Mutating a minibinder against a plant RbcX protein

The starting design was a helical, 63-residue minibinder against the chaperonin-like RbcX protein from Streptophyta. All structures and effects on binding were computed, and none has been checked by experiment.

Target: MFVPGFGEKSPEAKAADSLHNFFTFTALKIVLSQLQSYNPDAYKDLMEFAQKSPLKDGDEFVHQLMRVSPQHKTLAMRILEVRSAYASEDFEWDNVQKLSKKRMEESNTKVLREFLQQSSGMS

Starting design: DDLFEWLLEIYKIQLKEADEDARKVLKKAYRKALKKLAKHFGVDPEEVEEMAEEVEEEVEEES

Modelled complex:
């Protein structure tokens, strides 16, 4: 991975991708903890989905979650809100964290676009 | 139940998926993230760092 000029991501970019997934699944756990108290039915549904899904690719996890039902779409948006709060500039991050933040912002934009297209179209 | 057990399992998965070059960089970034989260949630950062070291050794042994 020391030939970055030929389509290969740098080690830092690869690590940023892994950290992106870490923050996504951290947010999942935080949302689960919140739901356990105030919305046990949503907690159960999200936990069942999470148990069936690989915890490897955070963007894929969120995309699949959005496709389950309107209630699951809302849970996916909550996960993104929590992810953004904990991956924010409050930490003094190095280059890897900056790349992870950029990846998160791109992911949030993409997911929000899909959410609005599906919801506003009602079609 | 335990947030940090969850976080360490995710760390293990991400380390296993990363190549050797990315693992070196990820360990440094992950340590910073775990320590900051430990302070945020009122957990001893030294205990979380010890648990992270155990995960790193486990992944290396499987490699």
């Amino acid at each position: 991975m020391f030939v970055p000029g030929f389509g290969e991501k740098s080690p830092e970019a690869k690590a940023a991708d892994s950290l992106h997934n870490f923050f996504t699944f951290t947010a999942l756990k935080i949302v689960l903890s919140q739901l356990q108290s105030y919305n046990p039915d949503a907690y159960k549904d999200l936990m069942e989905f999470a148990q069936k899904s690989p915890l490897k690719d955070g963007d894929e996890f969120v995309h699949q979650l959005m496709r389950v039902s309107p209630q699951h779409k809302t849970l996916a948006m909550r996960i993104l809100e929590v992810r953004s709060a904990y991956a924010s500039e409050d930490f003094e991050w190095d280059n890897v964290q900056k790349l992870s933040k950029k990846r998160m912002e791109e992911s949030n934009t993409k997911v929000l676009r899909e959410f609005l297209q599906q919801s506003s179209g009602m079609s | 139940d335990d947030l940090f057990e969850w976080l360490l399992e995710i760390y293990k998965i991400q380390l296993k998926e990363a190549d050797e070059d990315a693992r070196k960089v990820l360990k440094k970034a992950y340590r910073k993230a775990l320590k900051k989260l430990a302070k945020h949630f009122g957990v001893d950062p030294e205990e979380v760092e010890e648990m992270a070291e155990e995960v790193e050794e486990e992944v290396e042994e499987e490699s």

The binder lay with two helices against the target. In the first, Trp6, Leu7 and Ile10 met a patch formed by the target's Phe22, Phe25, Thr26 and Leu55, while binder Gln14 hydrogen-bonded to target Asn21. The second ran from the target's Pro11, past Phe22, to Tyr86. In the connecting loop, binder Asp19 formed a salt bridge with target Lys14.

The first mutant carried serine in place of Asp2 and phenylalanine in place of Trp6, and was predicted to outperform the starting design. Position 2 only grazed target Lys29 either way. Phe6 gave up the tryptophan's hydrogen bond to the backbone of target Phe25 and its contacts with Leu28 and Leu32, but lay against Phe25, Lys29 and Leu55. The smaller ring may have fitted more easily, though neither mutation was tested alone. This became the current lead.

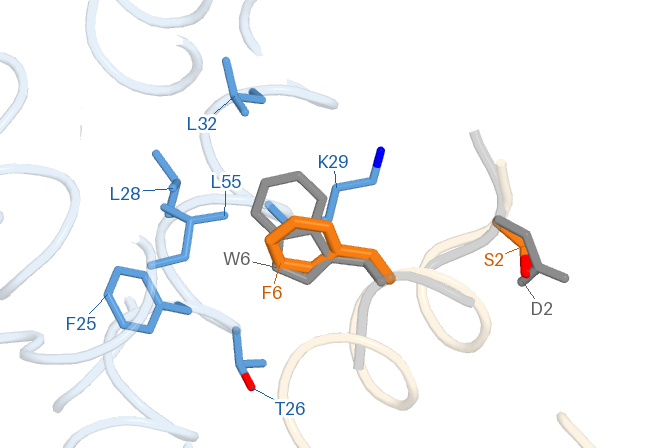
Phenylalanine in place of Trp6 and serine in place of Asp2 near target Phe25, Lys29 and Leu55, with old side chains gray, new ones orange and target residues blue. Each close-up shows one of several predicted models, with close polar atoms joined by dashes; some don't hold up in repeat predictions, and the text doesn't count them.

Valine in place of Leu34 with isoleucine in place of Phe41 was expected to render the binder less potent than the current lead. Val34 still reached target Phe22, but Ile41 lost the ring's hold on target Ile30 and Tyr86, the likelier cost.

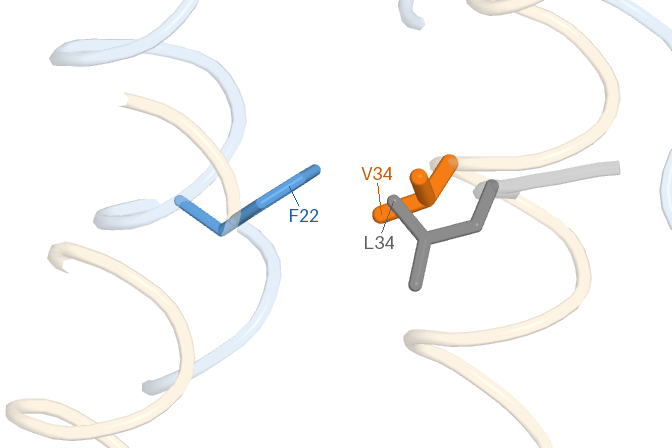
Valine in place of Leu34, with target Phe22.

With aspartate in place of Glu17 and valine in place of Leu37, predicted binding was far less tight. Asp17 kept the salt bridge to target Lys56, but Val37 fell short of target Phe22, and binder Phe41 came away from target Tyr86. Shortening position 37 may have loosened this hydrophobic cluster.

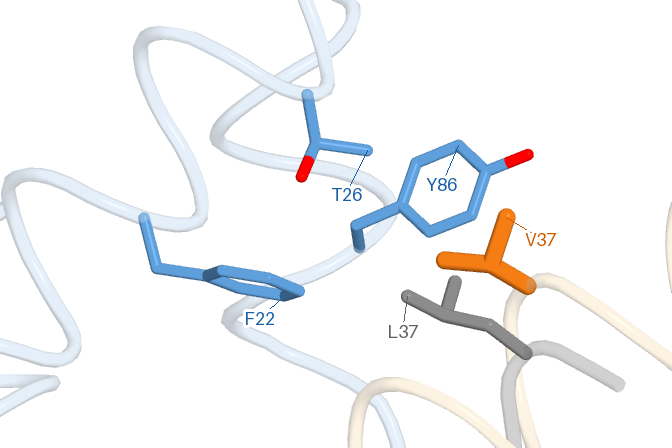
Valine in place of Leu37, with target Phe22, Thr26 and Tyr86.

Tryptophan in place of Glu17 and glutamine in place of Phe41 were assessed next, and the mutant was predicted to underperform badly. It could not be placed reliably on the target. The mutations removed both the charge that paired with target Lys56 and the ring beside target Ile30 and Tyr86.

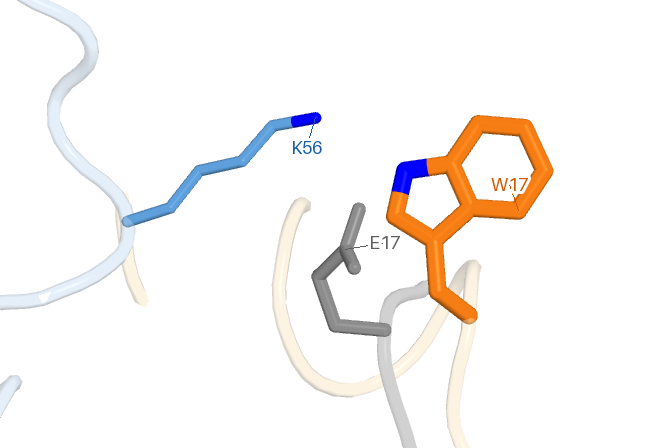
Tryptophan in place of Glu17, overlaid on the earlier design's pose, with target Lys56.

Tyrosine in place of Gln14 made for a less potent binder in the model. The glutamine had hydrogen-bonded to the target's Asn21 and Lys56 backbone. Tyrosine bonded to the target's Leu55 backbone instead and reached Phe22, while binder Leu37 lost Phe22. The ring perhaps crowded the site.

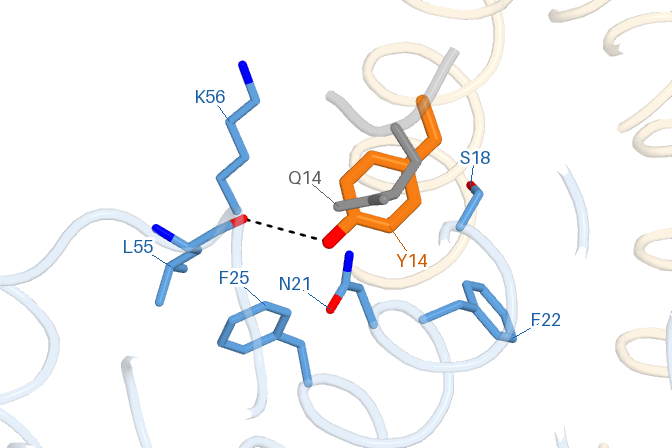
Tyrosine in place of Gln14, with target Asn21, Phe22, Leu55 and Lys56.

Following substitution of asparagine in place of Gln14 and serine in place of Phe41, the binder was expected to bind much less tightly. No dependable binding position emerged. The shorter amide might have missed target Asn21, and serine offered little to cover target Ile30 and Tyr86.

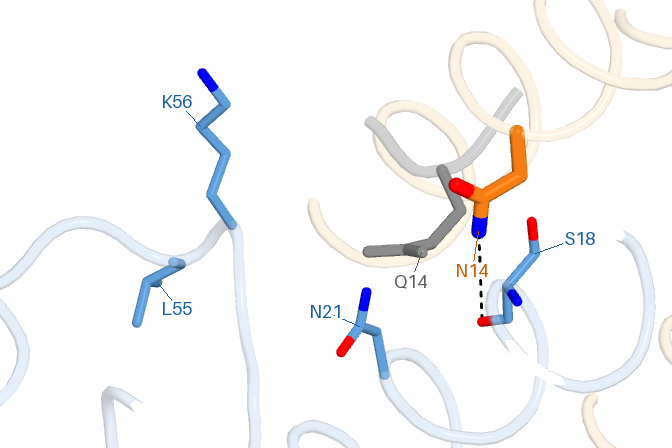
Asparagine in place of Gln14, with target Ser18, Asn21, Leu55 and Lys56.

The mutant with phenylalanine in place of Ile10 was predicted to outperform the current lead, and replaced it. The ring stayed against target Phe22 and Phe25, trading Leu55 for Asn21. Binder Gln14 lost its bond to target Asn21, but binder Tyr30 gained one to target Ser18, and binder Lys36 paired with target Asp90. An aromatic side chain plausibly suited the neighboring target rings better than a branched one.

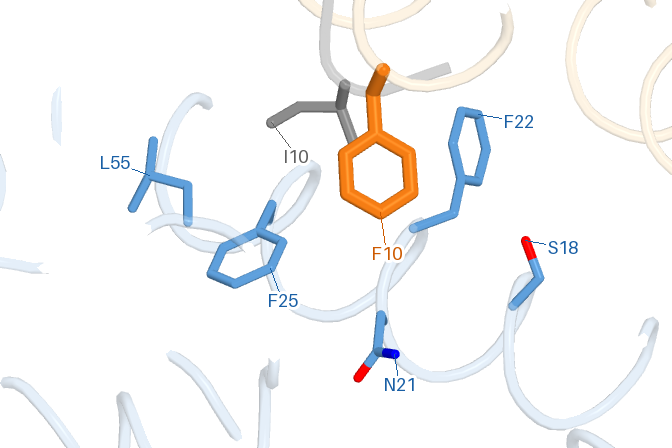
Phenylalanine in place of Ile10, with target Asn21, Phe22, Phe25 and Leu55.

Asparagine in place of Asp21 with threonine in place of Val25 lowered the predicted potency. Asn21 only brushed target Pro11, Thr25 let go of target Ala15, and the bridge to target Asp90 disappeared. A hydroxyl may have suited this partly nonpolar spot less than valine's methyl group.

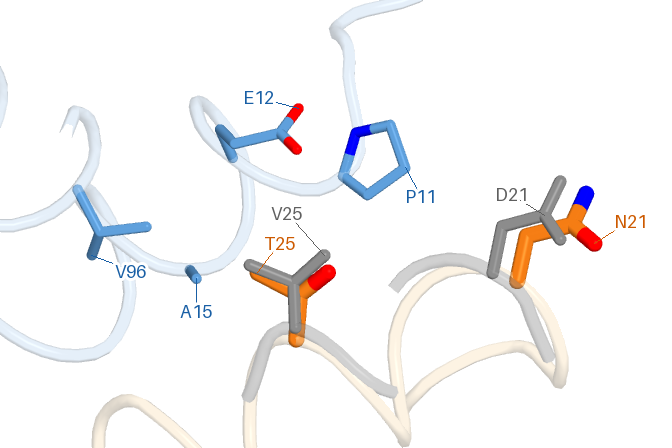
Threonine in place of Val25 and asparagine in place of Asp21, with target Pro11, Glu12 and Ala15.

With leucine in place of Ala18, valine in place of Ala29 and methionine in place of Leu34, modeled binding was less tight. Leu18 reached target Lys14, Val29 met target Asp94 and Val96, and Met34 stayed on target Phe22. However, binder Tyr30 lost its hydrogen bonds to target Ser18, suggesting that the added bulk shifted the second helix.

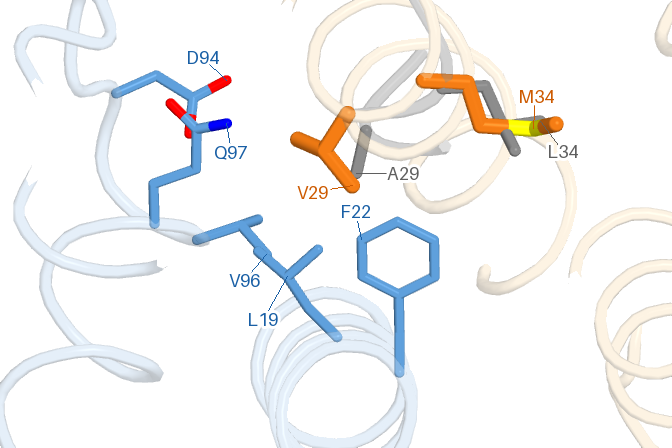
Valine in place of Ala29 and methionine in place of Leu34, with target Phe22, Asp94 and Val96.

Methionine in place of Leu3, glutamine in place of Glu17 and tyrosine in place of Val25 were assessed together, and were predicted to fall far short of the current lead. Position 3 still met target Lys29, and position 17 had no stable partner before or after. Tyr25 exchanged target Ala15 for Val96 and hydrogen-bonded to Glu12, but the salt bridges to target Asp90 and Asp94 were lost, possibly because the ring needed too much room.

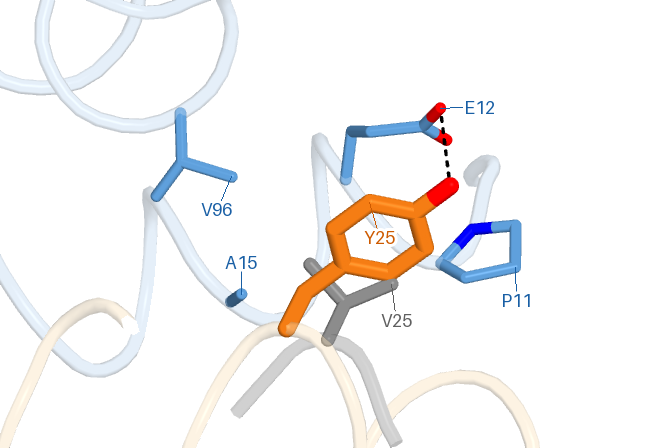
Tyrosine in place of Val25, with target Pro11, Glu12, Ala15 and Val96.

Glutamine in place of Leu7, glutamate in place of Lys32 and tyrosine in place of Phe41 were expected to make the binder far less potent. Gln7 bonded to target Thr26 but put a polar group against Phe22. The charge reversal at 32 broke the bridge to target Asp94, and Tyr41 left target Tyr86 and scarcely reached Ile30. Any of these could have contributed.

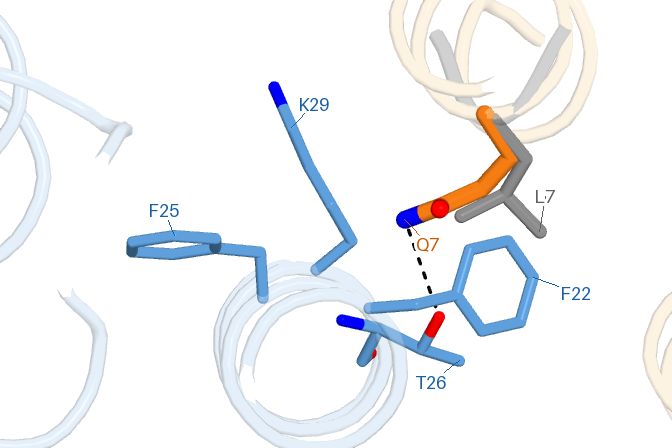
Glutamine in place of Leu7, with target Phe22, Phe25, Thr26 and Lys29.

With tyrosine in place of Phe41 alone, predicted binding was again far less tight. The ring kept target Ile30, but both it and binder His40 lost target Tyr86, and the Asp90 bridge went too. One added hydroxyl was enough, apparently because the site accommodated it poorly.

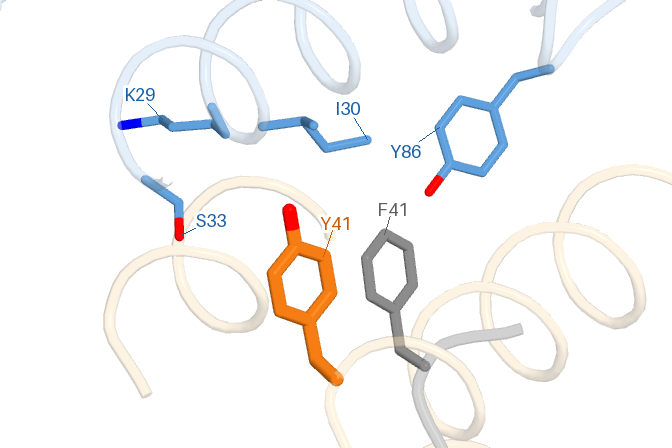
Tyrosine in place of Phe41, with target Ile30 and Tyr86.

The mutant with isoleucine in place of Leu7 and serine in place of Ala33 was predicted to underperform by a wide margin. Ile7 lost target Thr26, while Ser33 pressed a polar group against target Phe22, which binder Leu34 no longer reached. The Asp94 bridge also broke. Both the altered branching and the hydroxyl may have disturbed the fit around Phe22.

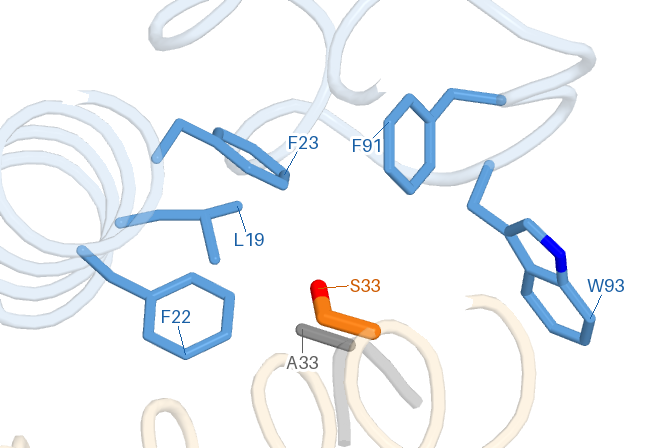
Serine in place of Ala33, with target Leu19, Phe22 and Phe23.

Serine in place of Ala29 with valine in place of Leu34 sharply reduced the expected potency, and the model found no convincing placement. Ala29 had sat lightly against target Val96 and Gln97, and Leu34 against target Phe22. Both replacements favor helices less, which may have mattered, but there were no new contacts to explain the result.

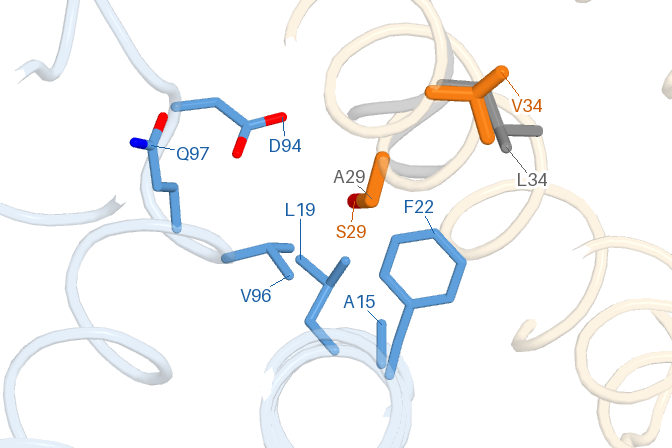
Serine in place of Ala29 and valine in place of Leu34, with target Phe22, Val96 and Gln97.

With serine in place of Ala22, phenylalanine in place of Leu26 and arginine in place of Lys32, the binder was predicted to bind more tightly. Where leucine had met only target Ala15, Phe26 also covered Lys14 and Ser18. Position 22 moved from target Lys14 to Pro11, and Arg32 kept the Asp94 bridge, although the Asp90 bridge was lost. The broader ring was a plausible but unisolated source of the gain. This became the current lead.

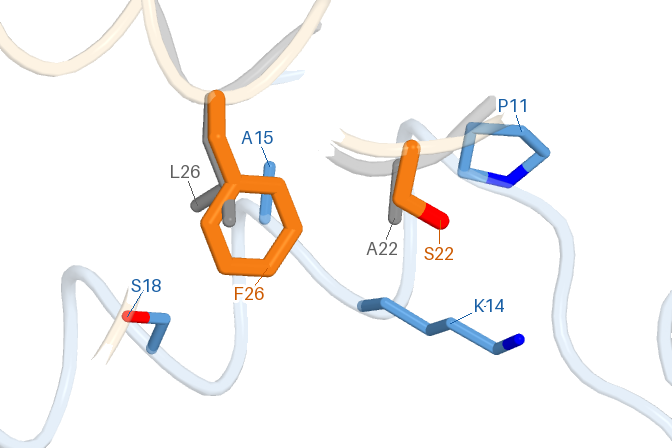
Phenylalanine in place of Leu26 and serine in place of Ala22, with target Pro11, Lys14, Ala15 and Ser18.

Leucine in place of Ala18, assessed alone, was predicted to underperform the current lead severely. Unlike alanine, it reached target Lys14, but binder Phe26 lost that residue and binder Tyr30 lost its bond to the target's Ser18 backbone. That bond had also vanished in the earlier Leu18 mutant, suggesting that bulk in this loop displaced the second helix.

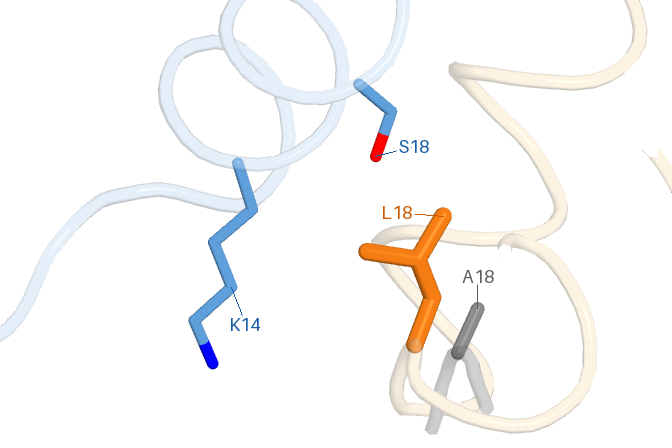
Leucine in place of Ala18, with target Lys14 and Ser18.

Methionine in place of Ser22, tyrosine in place of Phe26 and tryptophan in place of His40 were expected to leave the binder far less potent. Its position on the target was uncertain. Each mutation enlarged a side chain already in contact, and tryptophan replaced a hydrogen-bond partner of target Tyr86, so crowding was possible at either end of the helix.

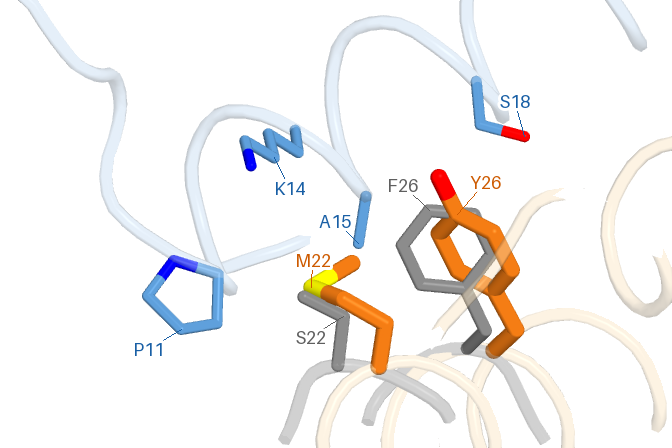
Tyrosine in place of Phe26 and methionine in place of Ser22, with target Pro11, Lys14, Ala15 and Ser18.

The best design overall carried Ser2, Phe6, Phe10, Ser22, Phe26 and Arg32. It was predicted to bind far better than the starting design, with a confidently modeled interface.

Final design: DSLFEFLLEFYKIQLKEADEDSRKVFKKAYRRALKKLAKHFGVDPEEVEEMAEEVEEEVEEES

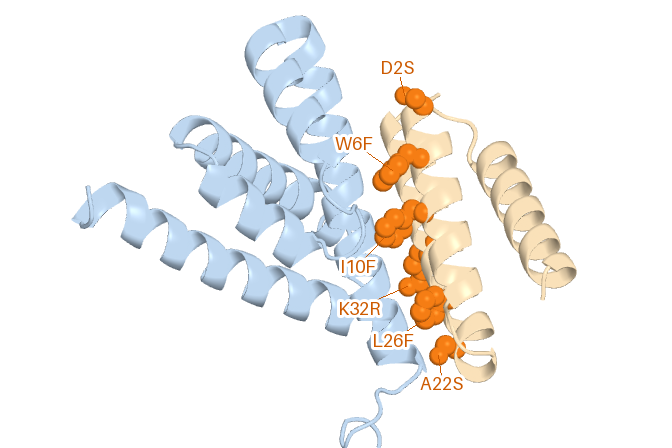
The whole final complex, with the target pale blue, the binder pale orange and side chains that differ from the start as orange spheres.

For this target, the predictions favored a hydrophobic face built around its Phe22 and Phe25, with phenylalanines at binder positions 6 and 10 and leucines at 7, 34 and 37. They favored phenylalanine at 41 against target Ile30 and Tyr86, beside binder His40, and at 26 over target Lys14 to Ser18. The polar contacts in the favored design were binder Gln14 and Tyr30 to target Ser18, binder Asp19 to target Lys14, and a positive charge at 32 facing target Asp94.

The clearest things to avoid, each tested alone, were tyrosine at 14 or 41 and leucine at 18. More tentatively, since these came in combinations, the predictions disfavored shortening or rebranching the leucines, and replacing Val25, Ala29 or Ala33 with polar or larger residues. A new contact was of little predicted value when it came at the expense of the fit nearby.